A methionine on one helix, beside a stretch of strand with backbone groups open to hydrogen bonding, marked the site on the ribosomal processing cysteine protease Prp from Catenibacterium. The binder was a nanobody of 118 residues. All structures, and the effect of every mutation, were inferred by computer prediction rather than measured.

Target: MTHVDVVYHAGQIQSIKVEGHAGQDEYGKDLACAGISTAVVGIYNMLEAKGFMKDGNLANVESGYSYFEIFNNREDYQIILETLLKILETVEYSYEQYVKINTREV

Starting nanobody: EVQLVESGGGLVQAGGSLRLSCAASGSIFRFNNLRWYRQAPGKQRELVASISSRNTTYYVDSVKGRFTISRDNAENTLYLQMNSLKPEDTAVYYCWDFDVKDPGVDYWGQGTQVTVSS

Structure prediction before any mutation:
């Protein structure tokens, strides 16, 4: 089961955590994990290219953990992270038994 | 728990060089973006440089071209090569990491003093 935790502040994304996307041995699970892994790496690369490491936390563990946190917000960071969330929601819709997305406002 | 230990500070004349090291204990160092901060007396702690897990770097304008941040993931060590030092570089230098398991938790070293005399 992949867990996605999204934290909002004042209606904007503050952080996204994705963990547990290393799965085994179930029909459709490999497809969900591959989709999630590609998405988080692509978003990591895009944020890095935009200089996000000065404005937030980035972590990516190939064994199934990714984290994005904004300290100093920018509109492009929001668009990029909203894009990641939409991709994860698309995977959740198609593979709901393998993905759970939780959101909270702080 | 992550522990960070800075070293390599000291007294140096303007125009000189120092290499700071930050040794980390902990299993996740190689996955995180890492940073050097500094704090001059009576001033707020300020970002100096950052480095991603893929070695993409950022520097504040005041040190760009003079300082080089690097990391050795095999040794869990972060470095700051400081060249062409100026009196305004005088500060306590801190390395910084965060807890991947609890990302709201930051880790700071105890700091290493750098003093640049004119």
């Amino acid at each position: 089961m992949t867990h996605v935790d999204v934290v909002y502040h004042a209606g904007q994304i503050q952080s996204i955590k994705v963990e547990g996307h290393a799965g085994q041995d179930e029909y459709g699970k490999d497809l969900a994990c591959a989709g999630i892994s590609t998405a988080v790496v692509g978003i990591y690369n895009m944020l890095e290219a935009k200089g996000f490491m000065k404005d937030g936390n980035l972590a990516n563990v190939e064994s199934g953990y990714s984290y994005f946190e904004i300290f100093n917000n920018r509109e492009d960071y929001q668009i990029i992270l909203e894009t990641l969330l939409k991709i994860l929601e698309t995977v959740e819709y198609s593979y709901e038994q393998y993905v759970k997305i939780n959101t909270r406002e702080v | 728990e992550v522990q960070l230990v800075e070293s390599g500070g000291g007294l140096v004349q303007a125009g000189g060089s120092l290499r700071l090291s930050c040794a980390a204990s902990g299993s996740i160092f190689r996955f995180n973006n890492l940073r050097w901060y500094r704090q001059a007396p009576g001033k707020q702690r300020e970002l100096v440089a950052s480095i991603s897990s893929r070695n993409t770097t950022y520097y504040v304008d005041s040190v760009k071209g003079r300082f080089t941040i690097s990391r050795d993931n095999a040794e869990n060590t972060l470095y700051l090569q400081m060249n062409s030092l100026k009196p305004e570089d005088t500060a306590v230098y801190y390395c910084w990491d965060f807890d991947v398991k609890d990302p709201g938790v930051d880790y700071w070293g105890q700091g290493t003093q750098v003093t640049v005399s004119s």

Numbering runs sequentially along each chain, not by an antibody scheme. The nanobody's CDR1 loop met the target's Met53 and the strand from Gly56 to Val61, CDR2 faced the helices, and CDR3 reached Tyr65, Tyr67 and Phe71. Each candidate carried nanobody mutations and was compared with the parent sequence, the best design up to that point.

## Candidate 1: CDR1 and CDR2

Changing phenylalanine 31 to methionine, arginine 35 to phenylalanine and tyrosine 58 to glutamine gave a far lower rank, with no reliable docking. Arg35 had hydrogen-bonded to the target's backbone at Met53 and Gly56, which phenylalanine cannot do. The other two had rested against the target's Asn60, Val61 and Lys54, so the cause was not isolated.

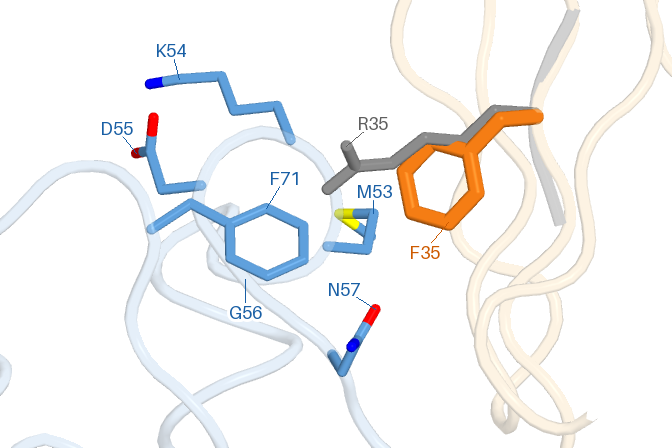
Arginine 35 (gray) to phenylalanine (orange), overlaid on the parent pose near target Met53, Gly56 and Phe71 (blue). The close-ups each come from a single predicted structure, whose polar contacts are dashed; the text goes by what most predictions agree on, which may be fewer bonds.

## Candidate 2: Along CDR2

Serine 50 to lysine, threonine 56 to glutamine and tyrosine 58 to serine together ranked far lower. No dependable complex emerged. Ser50 and Thr56 had flanked the target's Met53; lysine may have crowded it, while serine offered less surface to the target's Lys54.

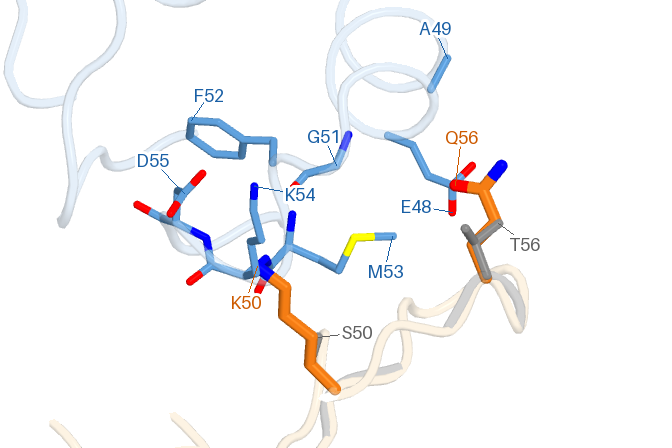
Threonine 56 to glutamine and serine 50 to lysine, overlaid on the parent pose near target Glu48 and Met53.

## Candidate 3: Position 96

Tryptophan 96 to aspartate, in CDR3, ranked far lower and left the placement uncertain. The indole had covered the target's Asn57 and Phe71, and this sequence apparently had nothing to make up for its loss.

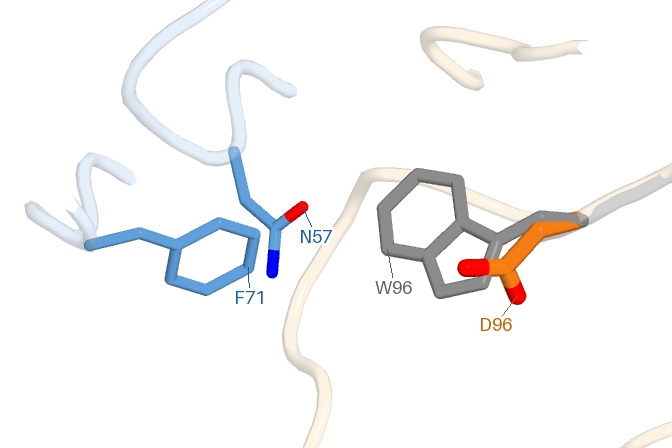
Tryptophan 96 to aspartate, overlaid on the parent pose beside target Asn57 and Phe71.

## Candidate 4: Position 53

The rank was lower with serine 53 to leucine, and the docking was doubtful. This CDR2 hydroxyl had hydrogen-bonded to the target's Tyr44, a bond unavailable to leucine's larger hydrocarbon side chain.

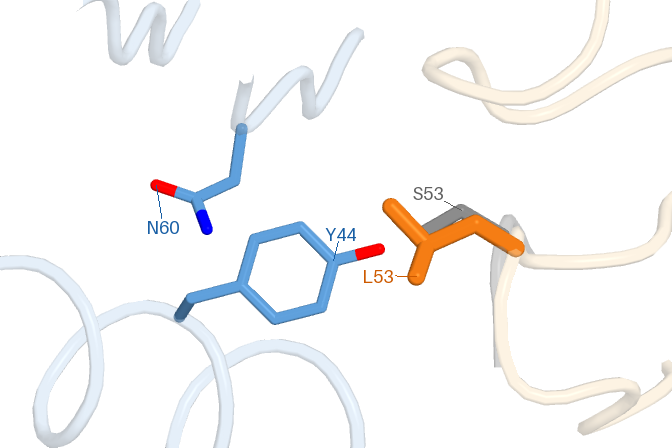
Serine 53 to leucine, with target Tyr44 and Asn60.

## Candidate 5: Around the methionine

Phenylalanine 31 to tyrosine, asparagine 33 to aspartate, serine 50 to leucine and arginine 54 to lysine ranked far lower, without a trustworthy pose. Asn33 had hydrogen-bonded to the target's backbone at Met53, Gly56 and Leu58. Aspartate cannot donate to backbone carbonyls, making it a plausible but unproven cause.

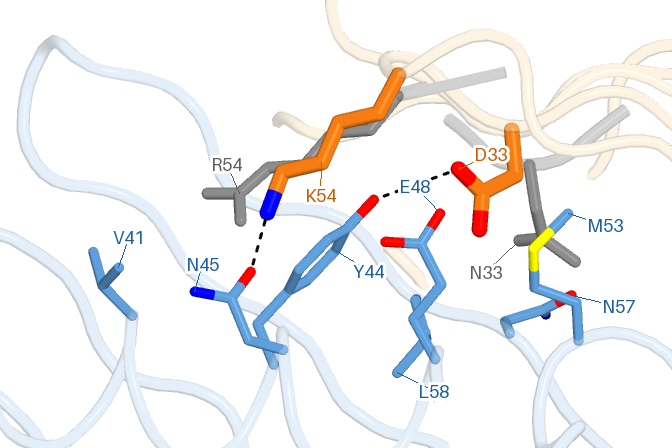
Asparagine 33 to aspartate and arginine 54 to lysine, with target Tyr44, Asn45, Met53 and Leu58.

## Candidate 6: CDR1 and CDR3

Isoleucine 28 to asparagine, phenylalanine 31 to tyrosine, tryptophan 96 to aspartate and valine 100 to proline ranked higher, and all four were carried forward. Pro100 lay against the target's Tyr65 and Tyr67, whereas valine had met only Tyr65. Tyr31 kept phenylalanine's contacts, and neither Asn28 nor Asp96 touched the target steadily.

The nanobody's Asn33 and Arg35 now engaged the target's Asn57, although Thr56 lost its hydrogen bond to the target's Glu48. Aspartate 96, costly alone, was thus acceptable in this company.

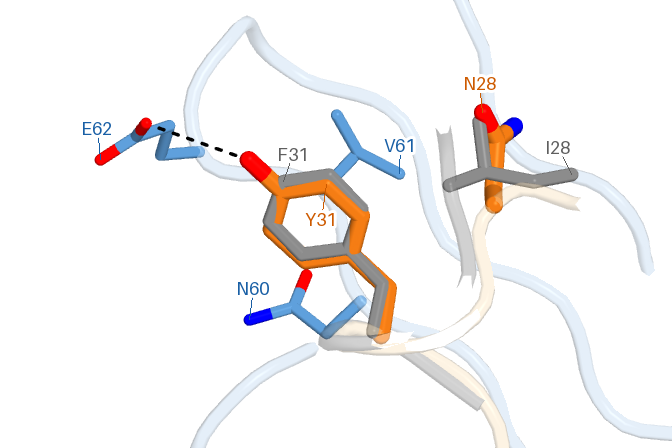
Phenylalanine 31 to tyrosine and isoleucine 28 to asparagine, with target Asn60 and Val61.

## Candidate 7: Smaller and polar side chains

Arginine 35 to threonine, serine 52 to threonine, tyrosine 58 to alanine and phenylalanine 98 to asparagine ranked far lower. The nanobody found no clear placement. Thr35 was probably too short for arginine's backbone bonds, and Asn98 lacked the ring that had spanned the target's Asn57 to Ala59 and Tyr67.

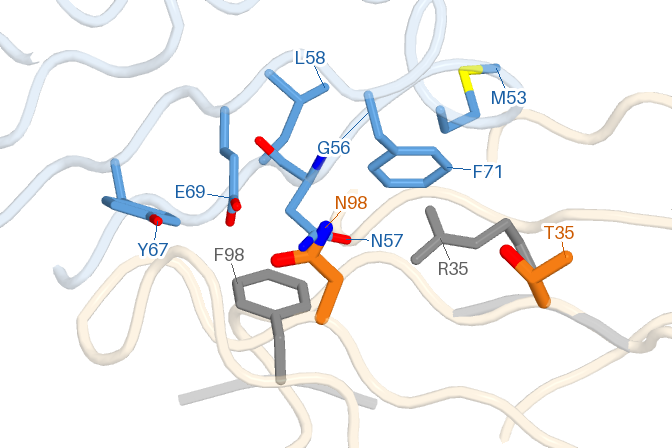
Arginine 35 to threonine and phenylalanine 98 to asparagine, overlaid on the parent pose near target Gly56, Asn57 and Tyr67.

## Candidate 8: Across the loops

A far lower rank followed tyrosine 31 to lysine, arginine 54 to valine and lysine 101 to tyrosine, with the complex poorly defined. Arg54 had leaned on the target's Tyr44 and hydrogen-bonded to Asn45. Valine lacks that reach and polarity, though losing the Tyr31 ring could also have mattered.

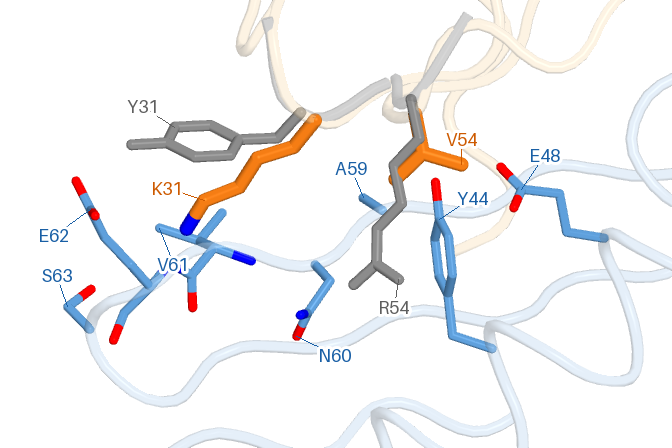
Arginine 54 to valine and tyrosine 31 to lysine, overlaid on the parent pose near target Tyr44, Asn60 and Val61.

## Candidate 9: Position 33

Asparagine 33 to glutamine ranked lower. The longer amide kept the bonds to the target's backbone, but the nanobody's Arg35 lost its bond to Met53, and Ser52 and Phe98 each lost a contact. One extra methylene apparently disturbed the surrounding fit.

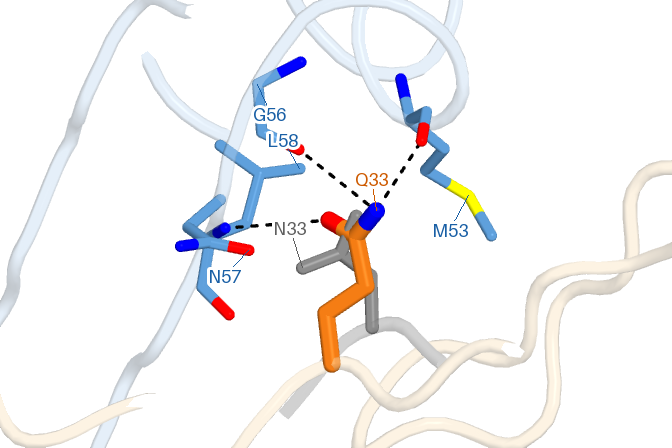
Asparagine 33 to glutamine, with target Met53, Gly56, Asn57 and Leu58.

## Candidate 10: Position 100

Returning proline 100 to valine ranked far lower and left no credible docking. Proline therefore mattered in this background, perhaps by stiffening CDR3 against the target's Tyr65 and Tyr67. Valine had served alongside Trp96, but both candidates pairing it with Asp96 fared poorly.

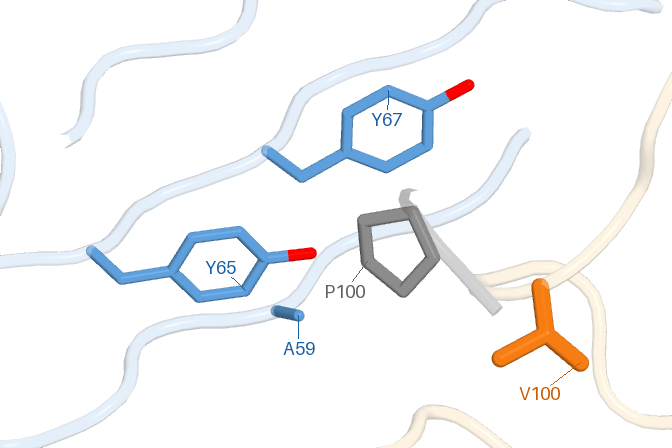
Proline 100 to valine, overlaid on the parent pose near target Tyr65 and Tyr67.

## Candidate 11: Charges in CDR3

Lysine 101 to glutamate, aspartate 102 to asparagine and aspartate 106 to threonine ranked higher, giving a new parent sequence. Lys101 had only grazed the target's Tyr65; Glu101 formed a salt bridge with its Lys17, despite the nearby Glu19. That pairing may explain the gain, though the other two mutations, which made no lasting contact, were not tested separately.

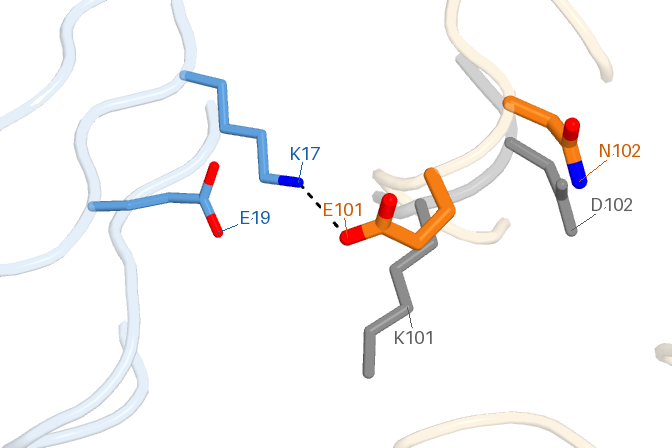
Lysine 101 to glutamate and aspartate 102 to asparagine, with target Lys17 and Glu19.

## Candidate 12: Hydrophobic replacements

Tyrosine 31 to leucine, asparagine 33 to leucine and glutamate 101 to tyrosine ranked far lower. Leu31 still touched the target's Val61, and Leu33 its Met53, but asparagine's backbone bonds and the Lys17 salt bridge were gone. Tyr101's new contacts with the target's Val61 and Tyr65 seemingly could not compensate.

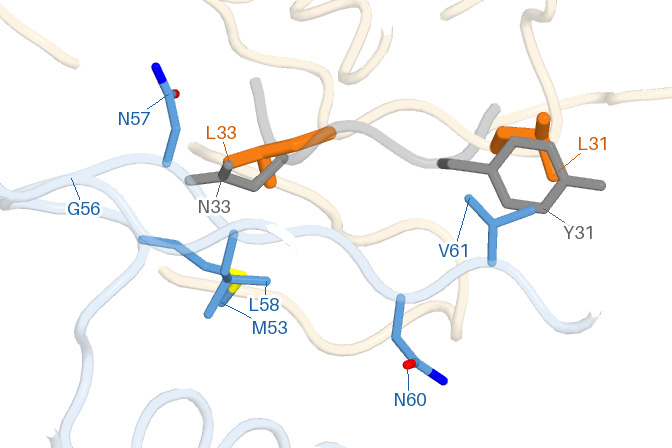
Asparagine 33 to leucine and tyrosine 31 to leucine, with target Met53, Leu58 and Val61.

## Candidate 13: CDR2 and CDR3

With arginine 54 to leucine, proline 103 to arginine, glycine 104 to asparagine and valine 105 to tyrosine, the design ranked far lower. Leu54 still met the target's Tyr44 but gave up the Asn45 hydrogen bond and a salt bridge to Glu48. Arg103 also approached the target's Arg104, suggesting repulsion, while Asn104 preserved a backbone bond to Glu69.

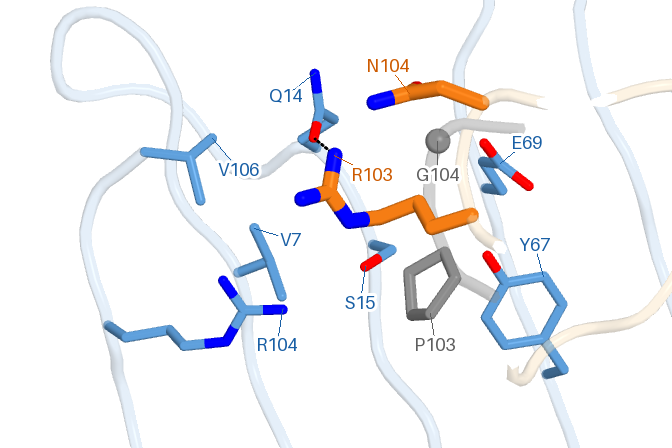
Proline 103 to arginine and glycine 104 to asparagine, with target Val7, Glu69 and Arg104.

## Candidate 14: Position 56

Threonine 56 to arginine ranked about level, and the parent sequence was kept. Both side chains lay against the target's Glu48 and Met53, and the added charge formed no salt bridge.

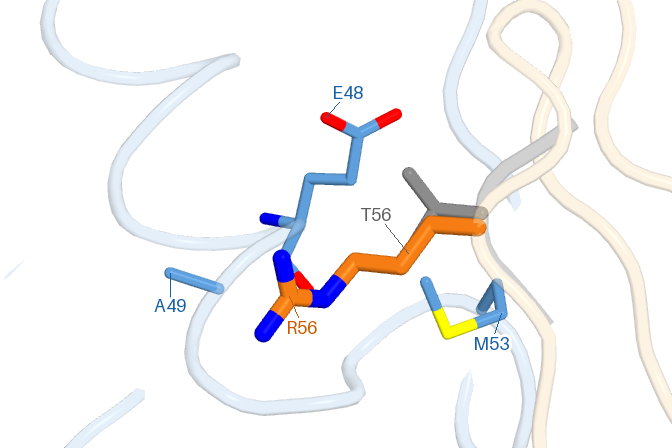
Threonine 56 to arginine, with target Glu48 and Met53.

## Candidate 15: Exchanging large side chains

Arginine 35 to tyrosine, arginine 54 to tyrosine, phenylalanine 98 to isoleucine and glycine 104 to asparagine ranked far lower, with no settled pose. Tyrosines probably could not reproduce either arginine's several polar bonds, and isoleucine offered less surface to the target's Tyr67.

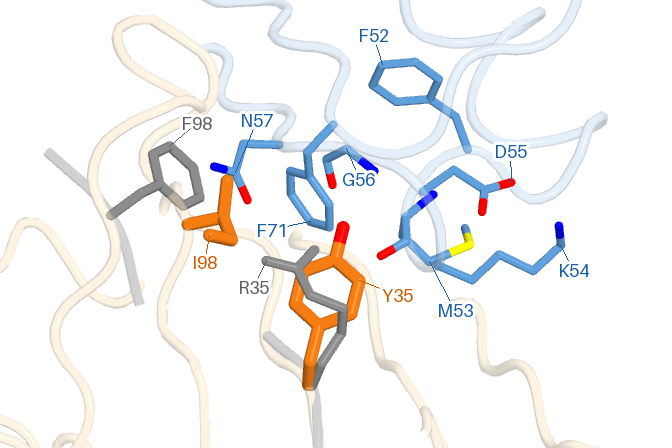
Arginine 35 to tyrosine and phenylalanine 98 to isoleucine, overlaid on the parent pose near target Met53, Asn57 and Phe71.

## Candidate 16: Position 34

Leucine 34 to methionine ranked higher and was retained. Neither side chain at this CDR1 position touched the target steadily, so the contacts did not explain the gain.

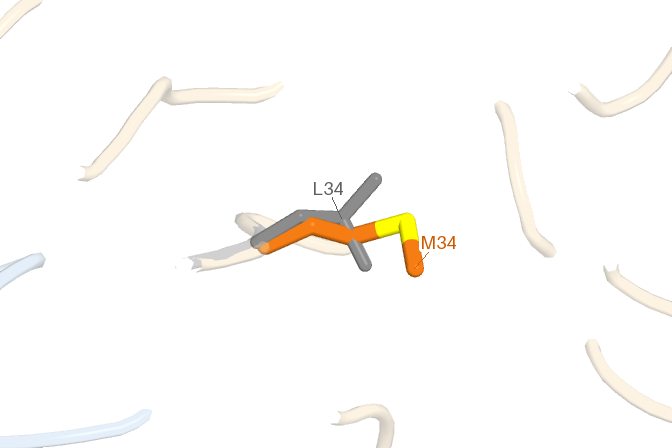
Leucine 34 to methionine, with no target residue near enough to draw.

## What the target wants

Candidate 16 was the best overall, ranking far higher than the start with a confidently predicted interface. It carried Asn28, Tyr31, Met34, Asp96, Pro100, Glu101, Asn102 and Thr106.

Final nanobody: EVQLVESGGGLVQAGGSLRLSCAASGSNFRYNNMRWYRQAPGKQRELVASISSRNTTYYVDSVKGRFTISRDNAENTLYLQMNSLKPEDTAVYYCDDFDPENPGVTYWGQGTQVTVSS

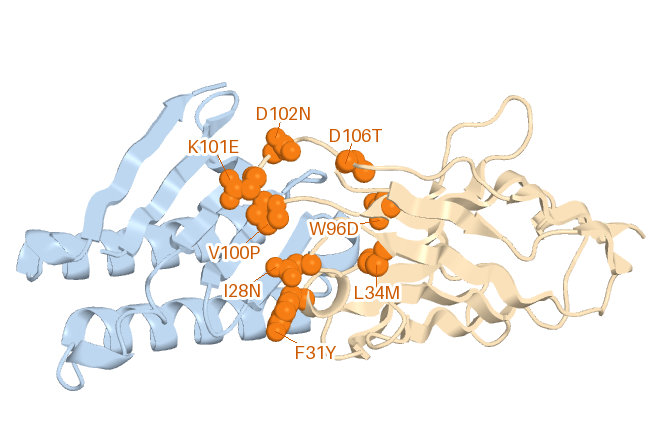
The final complex, with the target pale blue, the nanobody pale orange and the changed side chains as orange spheres.

The predictions favored hydrogen-bond donors facing the target's backbone from Met53 to Leu58: a short amide at nanobody position 33 and arginine at 35. Along the target's helices they favored serine at nanobody position 53 for Tyr44, and arginine at 54 for Asn45 and Glu48, while 56 accepted threonine or arginine. The target's Tyr65 and Tyr67 suited Pro100, with Phe98 also on Tyr67, and its Lys17 suited Glu101. The evidence for nanobody positions 35, 54, 98 and 101 came only from combined mutations.

The predictions argued against replacing these polar contacts with hydrophobic bulk, lengthening Asn33 or pairing Asp96 with Val100, and more tentatively against bringing positive charge near the target's Arg104.